# Recognizing a mixed surface on tRNA 2-thiouridine synthesizing protein A

The site considered here on tRNA 2-thiouridine synthesizing protein A mixes exposed hydrocarbon with charges of both signs. A binder must cover the nonpolar patches while leaving nearby charged groups with either water or a suitable partner.

Target sequence: MDETSVTEVDVRGLRCPLPALRTLKALRRAPAGGVLNVLADDPLARIDVPNAAREAGAELLAIRPEGAGLSFLIRSAGPNSDPRA

Starting design, a helical minibinder of 94 residues: SSKEFEDIVDLLYKVQDKFESPKLLRAVKFLLSALYYENGGNEEEPIENIDWSKYMKDEDVREEIEEIRKTIDKLIKQGVKTLKDLIDFIKKLA

Co-folded model of the target and the binder:
């Protein structure tokens, strides 16, 4: 895969609120324009992960089936990117 | 039970923008997750019957959980006391 441009965030097996919190943390640390691939299998992840992306000011690029769960591709706004700062 | 949980998550997804605040939505999501995972989705279960010690061990989660507990107190005062009441609360937004 594109090892230099995509960071995998594996939150499979985790339940609310952890998938959202881990996604938000990873987005705030990623370089601007960096892409996260978030892997989640909590049924609530389709609500949690997009909302975490919105909170970080990030762009949700795609949602894809991945095993029993979902893969979320998200473009980061960059480090120290608190959209409310 | 798994099918039932998926059905209520579908409903929550459709009405999530009708919640009066992001704090309320976060609390409702957490309650659904905890009550279905810990208590098997028993509709008679009180919404505050949650093993909080499980969540208070995780420093990343602790602050979020404190906010959720304040919101749960407000839900109980509004008459949302059981999982059934919580489901009915969500259905009224549809």
């Amino acid at each position: 895969m594109d090892e230099t441009s995509v960071t995998e965030v594996d939150v499979r097996g985790l339940r609310c609120p952890l998938p959202a919190l881990r996604t938000l943390k990873a987005l705030r640390r990623a370089p601007a324009g960096g892409v996260l691939n978030v892997l989640a299998d909590d049924p609530l992840a389709r609500i949690d992960v997009p909302n975490a992306a919105r909170e970080a000011g990030a762009e949700l690029l795609a949602i894809r089936p991945e095993g029993a769960g979902l893969s979320f591709l998200i473009r980061s706004a960059g480090p120290n990117s608190d959209p409310r700062a | 039970s798994s099918k039932e949980f998926e059905d209520i998550v579908d409903l929550l997804y459709k009405v999530q923008d009708k919640f009066e605040s992001p704090k309320l939505l976060r609390a409702v999501k957490f309650l659904l997750s905890a009550l279905y995972y810990e208590n098997g989705g028993n509709e008679e279960e009180p919404i505050e019957n949650i093993d909080w010690s499980k969540y208070m061990k995780d420093e990343d989660v602790r602050e979020e959980i404190e906010e959720i507990r304040k919101t749960i107190d407000k839900l109980i005062k509004q008459g949302v006391k059981t999982l059934k009441d919580l489901i009915d609360f969500i259905k009224k937004l549809a």

All structures and outcomes below come from a structure prediction model, and none has been tested by experiment. Each step makes substitutions in the parent, the best design so far, and is compared with it.

## The second helix and its neighbors

The first step, D7S + K29Q, comes out ahead in the prediction and becomes the parent. On the binder's second helix, Lys29 lies against target Ile47 and forms a salt bridge with Asp48. Gln29 instead hydrogen-bonds to the side chain and backbone of Asp48 and also reaches target Leu44. A neutral amide may be easier to bury here than a charge, although position 7, which has no lasting target contact, changes too.

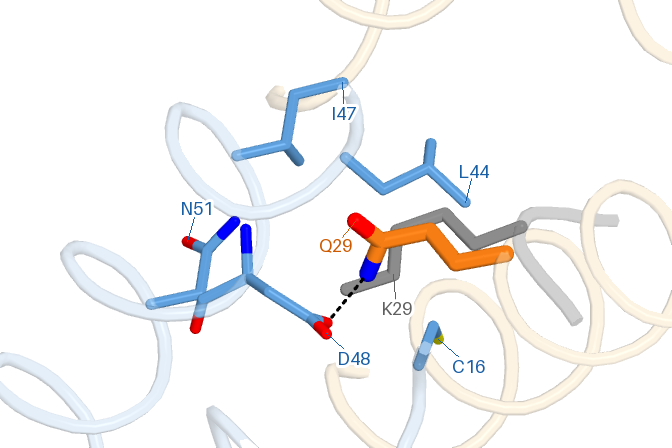
K29Q near target Leu44, Ile47 and Asp48, with the old side chain gray, the new one orange and target residues blue. Each close-up shows one of several predicted models, with close polar atoms joined by dashes; the text follows the consensus of the predictions, so the two can differ.

L25Y + Y37D brings a large predicted loss. Both positions lie on the second helix, where residue 25 only grazes target Ile47 and Asn51 in either form. Tyr37 rests against target Arg15, whereas Asp37 finds no steady partner. The shorter acid evidently does not replace the ring's contact with a salt bridge, though bulk at position 25 may also cost something.

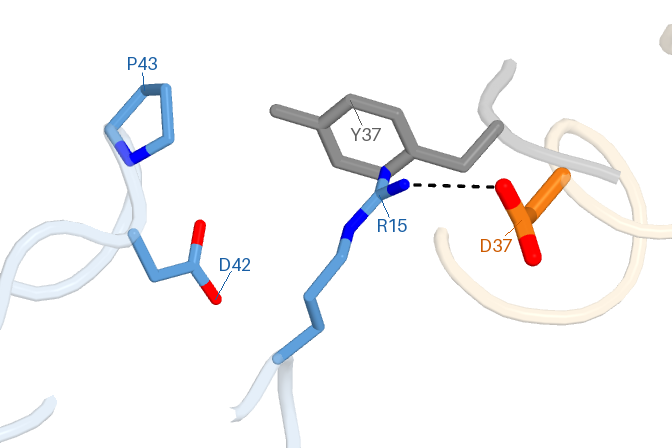
Y37D with target Arg15, Asp42 and Pro43.

F5K + Q16N leaves the prediction essentially level, so the parent stays. On the binder's first helix, Lys5 gives up the phenylalanine's packing against target Pro43 and Leu44. Asn16 hydrogen-bonds to target Asn51 and, through a backbone interaction, to Arg54. New polar contacts may offset lost nonpolar ones, or neither may matter much.

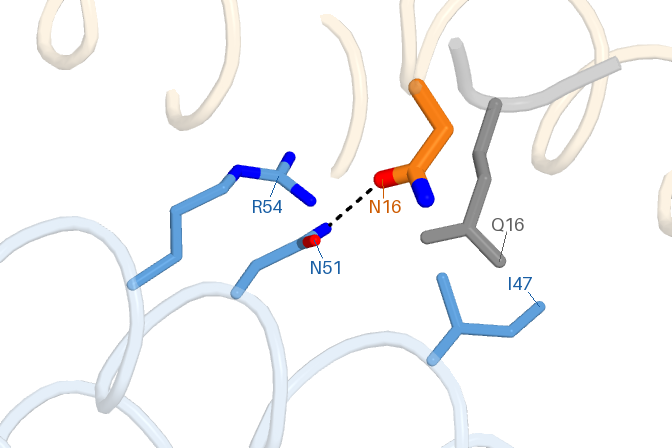
Q16N with target Ile47, Asn51 and Arg54.

D10Q + I65L also makes no appreciable difference in silico. Gln10, on the first helix, cannot keep the aspartate's salt bridge to target Arg46, suggesting that this ion pair is dispensable. On the fourth helix, Leu65 only brushes target Pro17, much as isoleucine does.

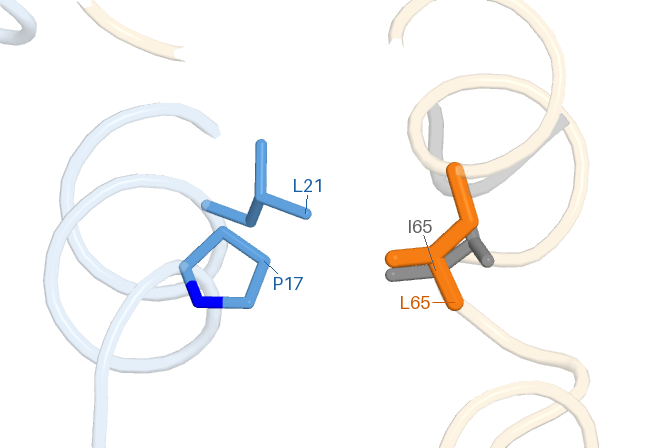
I65L with target Pro17 and Leu21.

With F30Y + V61I, the design again ties with its parent. The ring at binder position 30 still covers target Cys16 and Pro17, and loop residue 61 still meets target Leu21. An added hydroxyl and an added carbon appear tolerable when the packing is preserved.

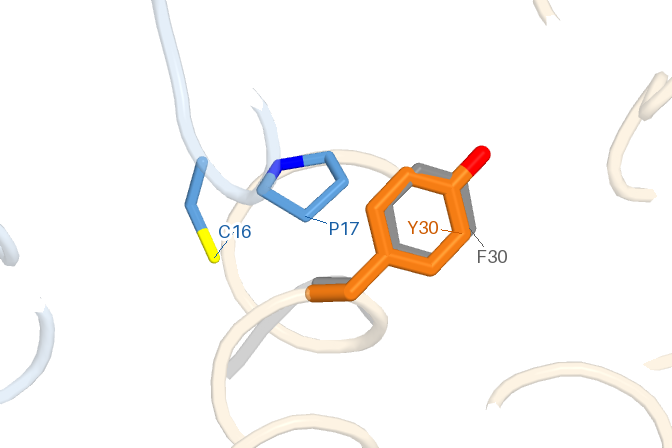
F30Y with target Cys16 and Pro17.

## Around target Leu21, Asn51 and Glu55

R26Y + D58R falls far behind in the prediction. Arg26, on the binder's second helix, packs against target Leu21 and pairs with Glu55. Tyr26 touches target Ala20, Asp48, Asn51 and Ala52, but offers Glu55 only a neutral hydrogen bond. In the binder's loop, Arg58 turns a salt bridge with target Arg22 into a meeting of like charges. The ion pair between binder Glu64 and target Lys25 also disappears, so lost charge complementarity is a plausible cause.

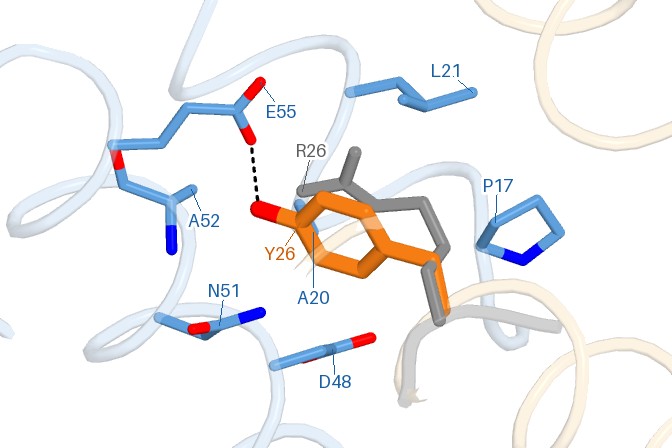
R26Y with target Ala20, Leu21, Asp48, Asn51, Ala52 and Glu55.

The predicted result of S33E + D60I is little changed from the parent's. Glu33, on the second helix, fills out the serine's faint contacts with target Arg15, Cys16 and Leu44, but brings its charge near Asp42. Packing and repulsion may cancel. Loop position 60 stays marginal as either residue.

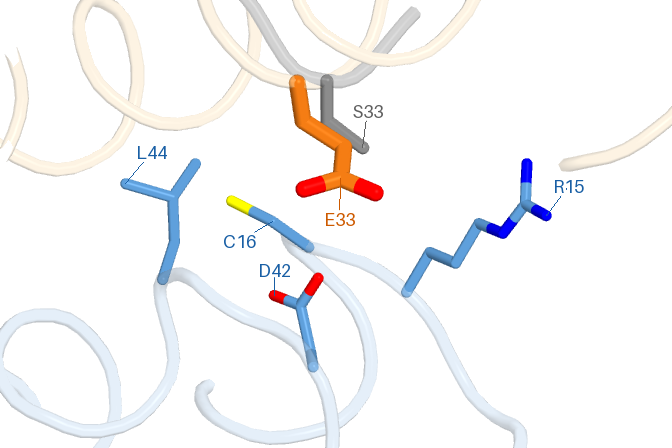
S33E with target Arg15, Cys16, Asp42 and Leu44.

Q16I + L25A underperforms in silico. Binder Ile16 makes firmer contact with target Ile47, while Ala25 loses the leucine's light touch on it. Elsewhere, binder Phe5 leaves target Pro43 and binder Gln29 leaves Leu44. Trimming the leucine may loosen the fit, but the two effects cannot be separated.

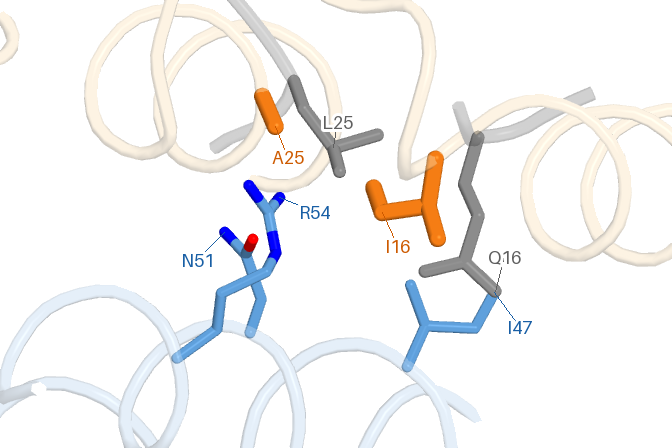
Q16I + L25A with target Ile47, Asn51 and Arg54.

A large predicted loss follows L12F + E64S. On the first helix, Phe12 meets target Ile47 just as leucine does. On the fourth, Ser64 keeps contact with target Leu21 but forfeits the glutamate's salt bridge to Lys25. That missing pair is the most visible explanation, although the larger ring could also strain the binder.

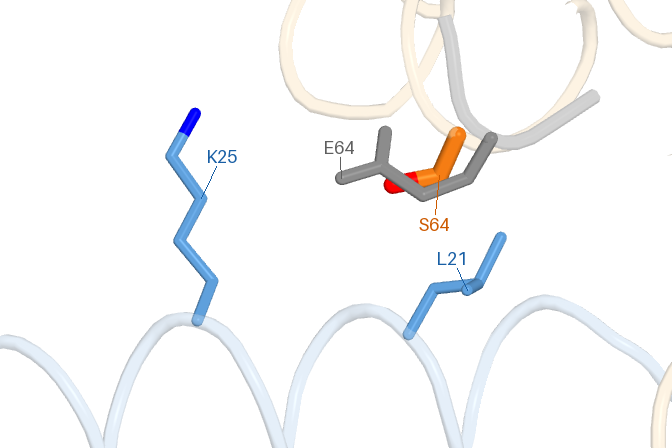
E64S with target Leu21 and Lys25.

D10F + R26H underperforms the parent by a wide margin in silico. Binder Phe10 loses the salt bridge to target Arg46, a loss already tolerated with Gln10. Binder His26 hydrogen-bonds to target Asp48, Asn51 and Glu55, yet lacks the arginine's ion pair and its packing on Leu21. Added hydrogen bonds seem a poor exchange for a long, charged side chain.

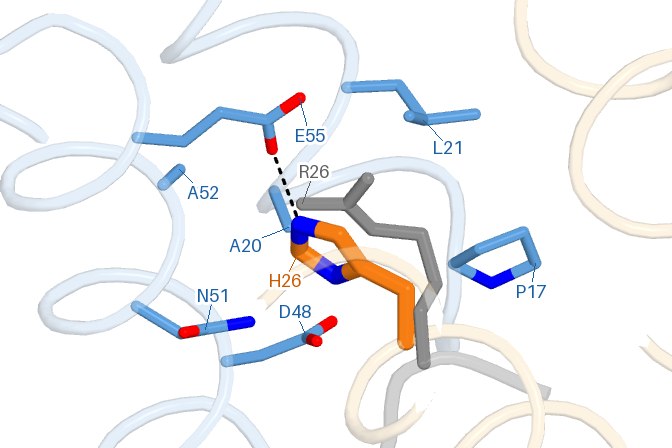
R26H with target Leu21, Asp48, Asn51 and Glu55.

## The helices facing target Leu44 and Ile47

L12P + F30Y comes out far behind in the prediction. Binder Tyr30 retains its contacts with target Cys16 and Pro17, and was tolerated earlier, so suspicion falls on Pro12. Proline lacks the backbone NH needed within a helix, and here it loses the leucine's contact with target Ile47. The binder shifts, and its first helix gives up contacts with target Pro43, Leu44 and Arg46.

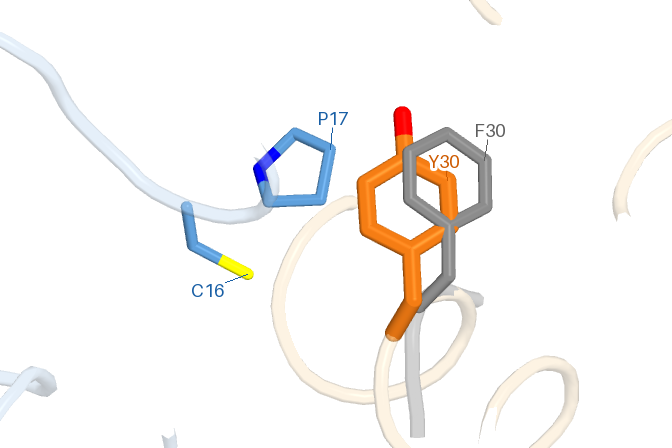
F30Y with target Cys16 and Pro17, the old binder laid onto the new pose.

V9Q + L25T is a predicted loss. Binder Val9 packs against target Leu44, whereas Gln9 turns to Ile47. Binder Thr25 no longer reaches Ile47, and binder Gln29 loses its packing on both of these target residues. Polar replacements probably suit this hydrocarbon patch less well.

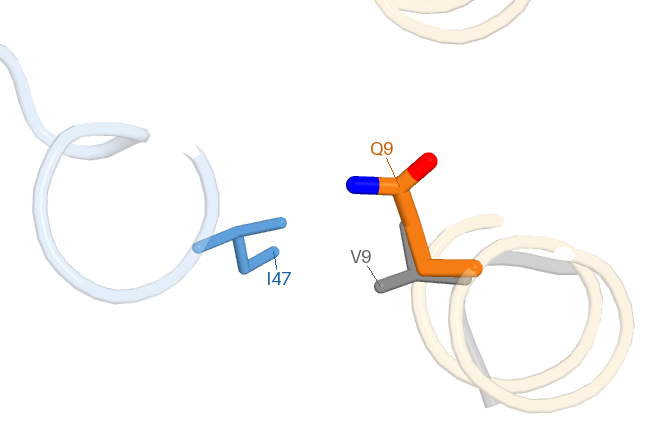
V9Q with target Ile47, the old binder laid onto the new pose.

L25I + R26Y trails far behind the parent in silico. Binder Ile25 loses the slight contact with target Ile47. This time Tyr26 keeps the packing on target Leu21, and Asp58 is unchanged, yet the salt bridge to target Glu55 again becomes a hydrogen bond. The recurring pattern suggests that charge matters at position 26, though Ile25 may share the cost.

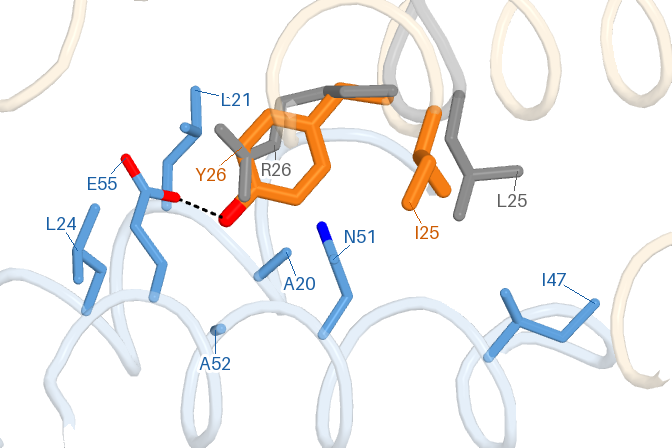
L25I + R26Y with target Ala20, Leu21, Ile47, Asn51 and Glu55.

Q29M + I68D delivers a large predicted gain and becomes the parent. Binder Met29 drops the glutamine's hydrogen bonds to target Asp48 and its contact with Leu44, and lies across Ile47, Asp48 and Asn51. On the fourth helix, Asp68 retains only a trace of the isoleucine's contact with target Pro17. Nonpolar packing at position 29 is the readier explanation, but the contribution of Asp68 is not isolated.

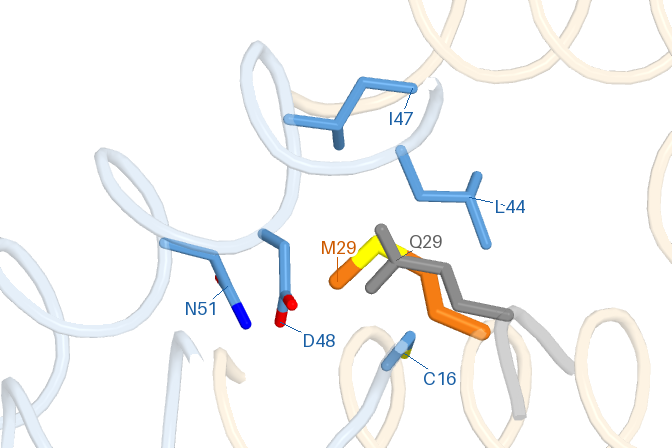
Q29M with target Leu44, Ile47, Asp48 and Asn51.

## The loops and the adjoining helix faces

S33F + V61W comes out behind in the prediction. In this parent, binder Ser33 hydrogen-bonds to the backbone of target Cys16, which Phe33 cannot do, although it packs against Arg15 and Cys16. Binder Trp61 spreads from target Leu21 onto Leu18, Arg22 and Lys25, while binder Asp58 loses its salt bridge to Arg22. The large rings may displace polar interactions worth more than the surface they cover.

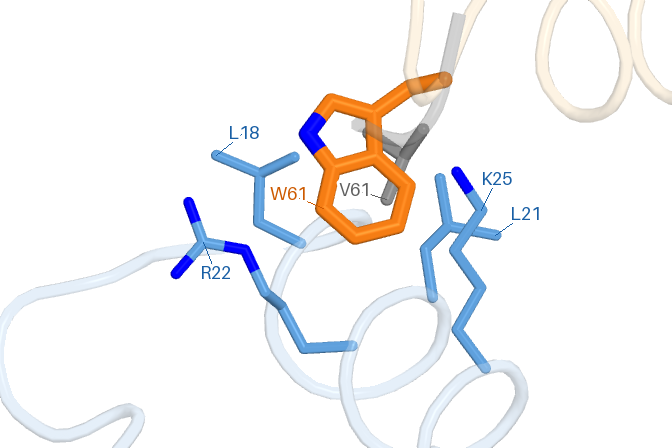
V61W with target Leu18, Leu21, Arg22 and Lys25.

M29L + E43P outperforms the parent in silico and is carried forward. Binder Leu29 keeps the packing on target Ile47 and Asp48 but lets go of Asn51, and binder Tyr37 gains a hydrogen bond to target Asp42. Loop position 43 has no lasting target contact in either form. Proline may stiffen that loop, and leucine has less flexibility to lose than methionine, but the contacts do not settle the cause.

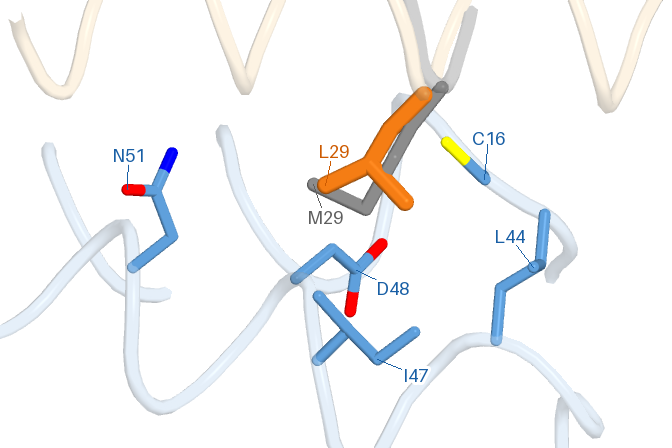
M29L with target Ile47, Asp48 and Asn51.

R26N + E64K gives a predicted loss. Binder Asn26 hydrogen-bonds to target Asn51 and Glu55 but loses the arginine's salt bridge and its contact with Leu21. Binder Lys64 packs against target Pro17 and Leu21 and cannot pair with Lys25. Binder Asp60 takes up that lysine, apparently without making up the difference.

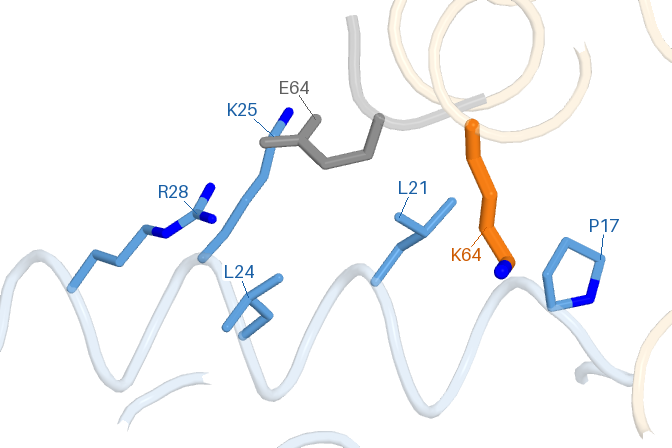
E64K with target Pro17, Leu21 and Lys25.

## What the site asks of a binder

The best design differs from the start by D7S + K29L + E43P + I68D. It comes out far ahead in the prediction, with a confidently modelled interface.

Final sequence: SSKEFESIVDLLYKVQDKFESPKLLRAVLFLLSALYYENGGNPEEPIENIDWSKYMKDEDVREEIEEDRKTIDKLIKQGVKTLKDLIDFIKKLA

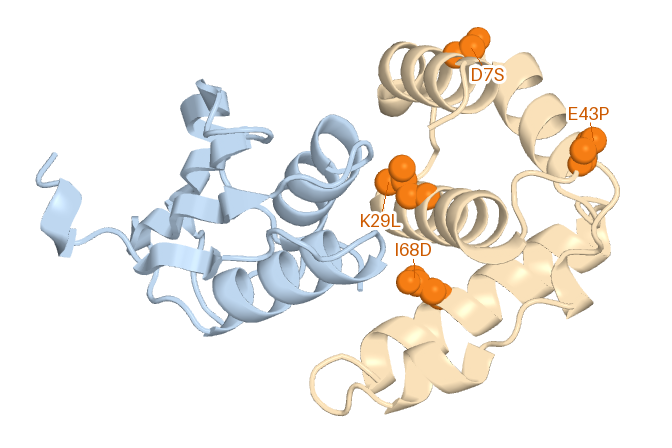
The final complex, with the target pale blue, the binder pale orange and side chains that differ from the start as orange spheres.

The predictions favor a nonpolar side chain at binder position 29, best leucine among those tried, against target Ile47 and Asp48. Around it, they favor keeping binder Val9, Leu12 and Leu25 over the target's Leu44 and Ile47 patch. Position 30 accepts phenylalanine or tyrosine against target Pro17, and binder Tyr37 covers target Arg15.

They also favor long charged side chains that both pack and pair. Binder Arg26 and Glu64 each rest on target Leu21 while reaching target Glu55 and Lys25, respectively, and every design replacing either falls behind. Because substitutions come in pairs, these preferences remain inferences.

Binder positions 5, 10, 60 and 65 look more permissive. The predictions argue against proline within the first helix, large rings added together at positions 33 and 61, a positive charge facing target Arg22, and trading the ion pairs at positions 26 and 64 for neutral contacts.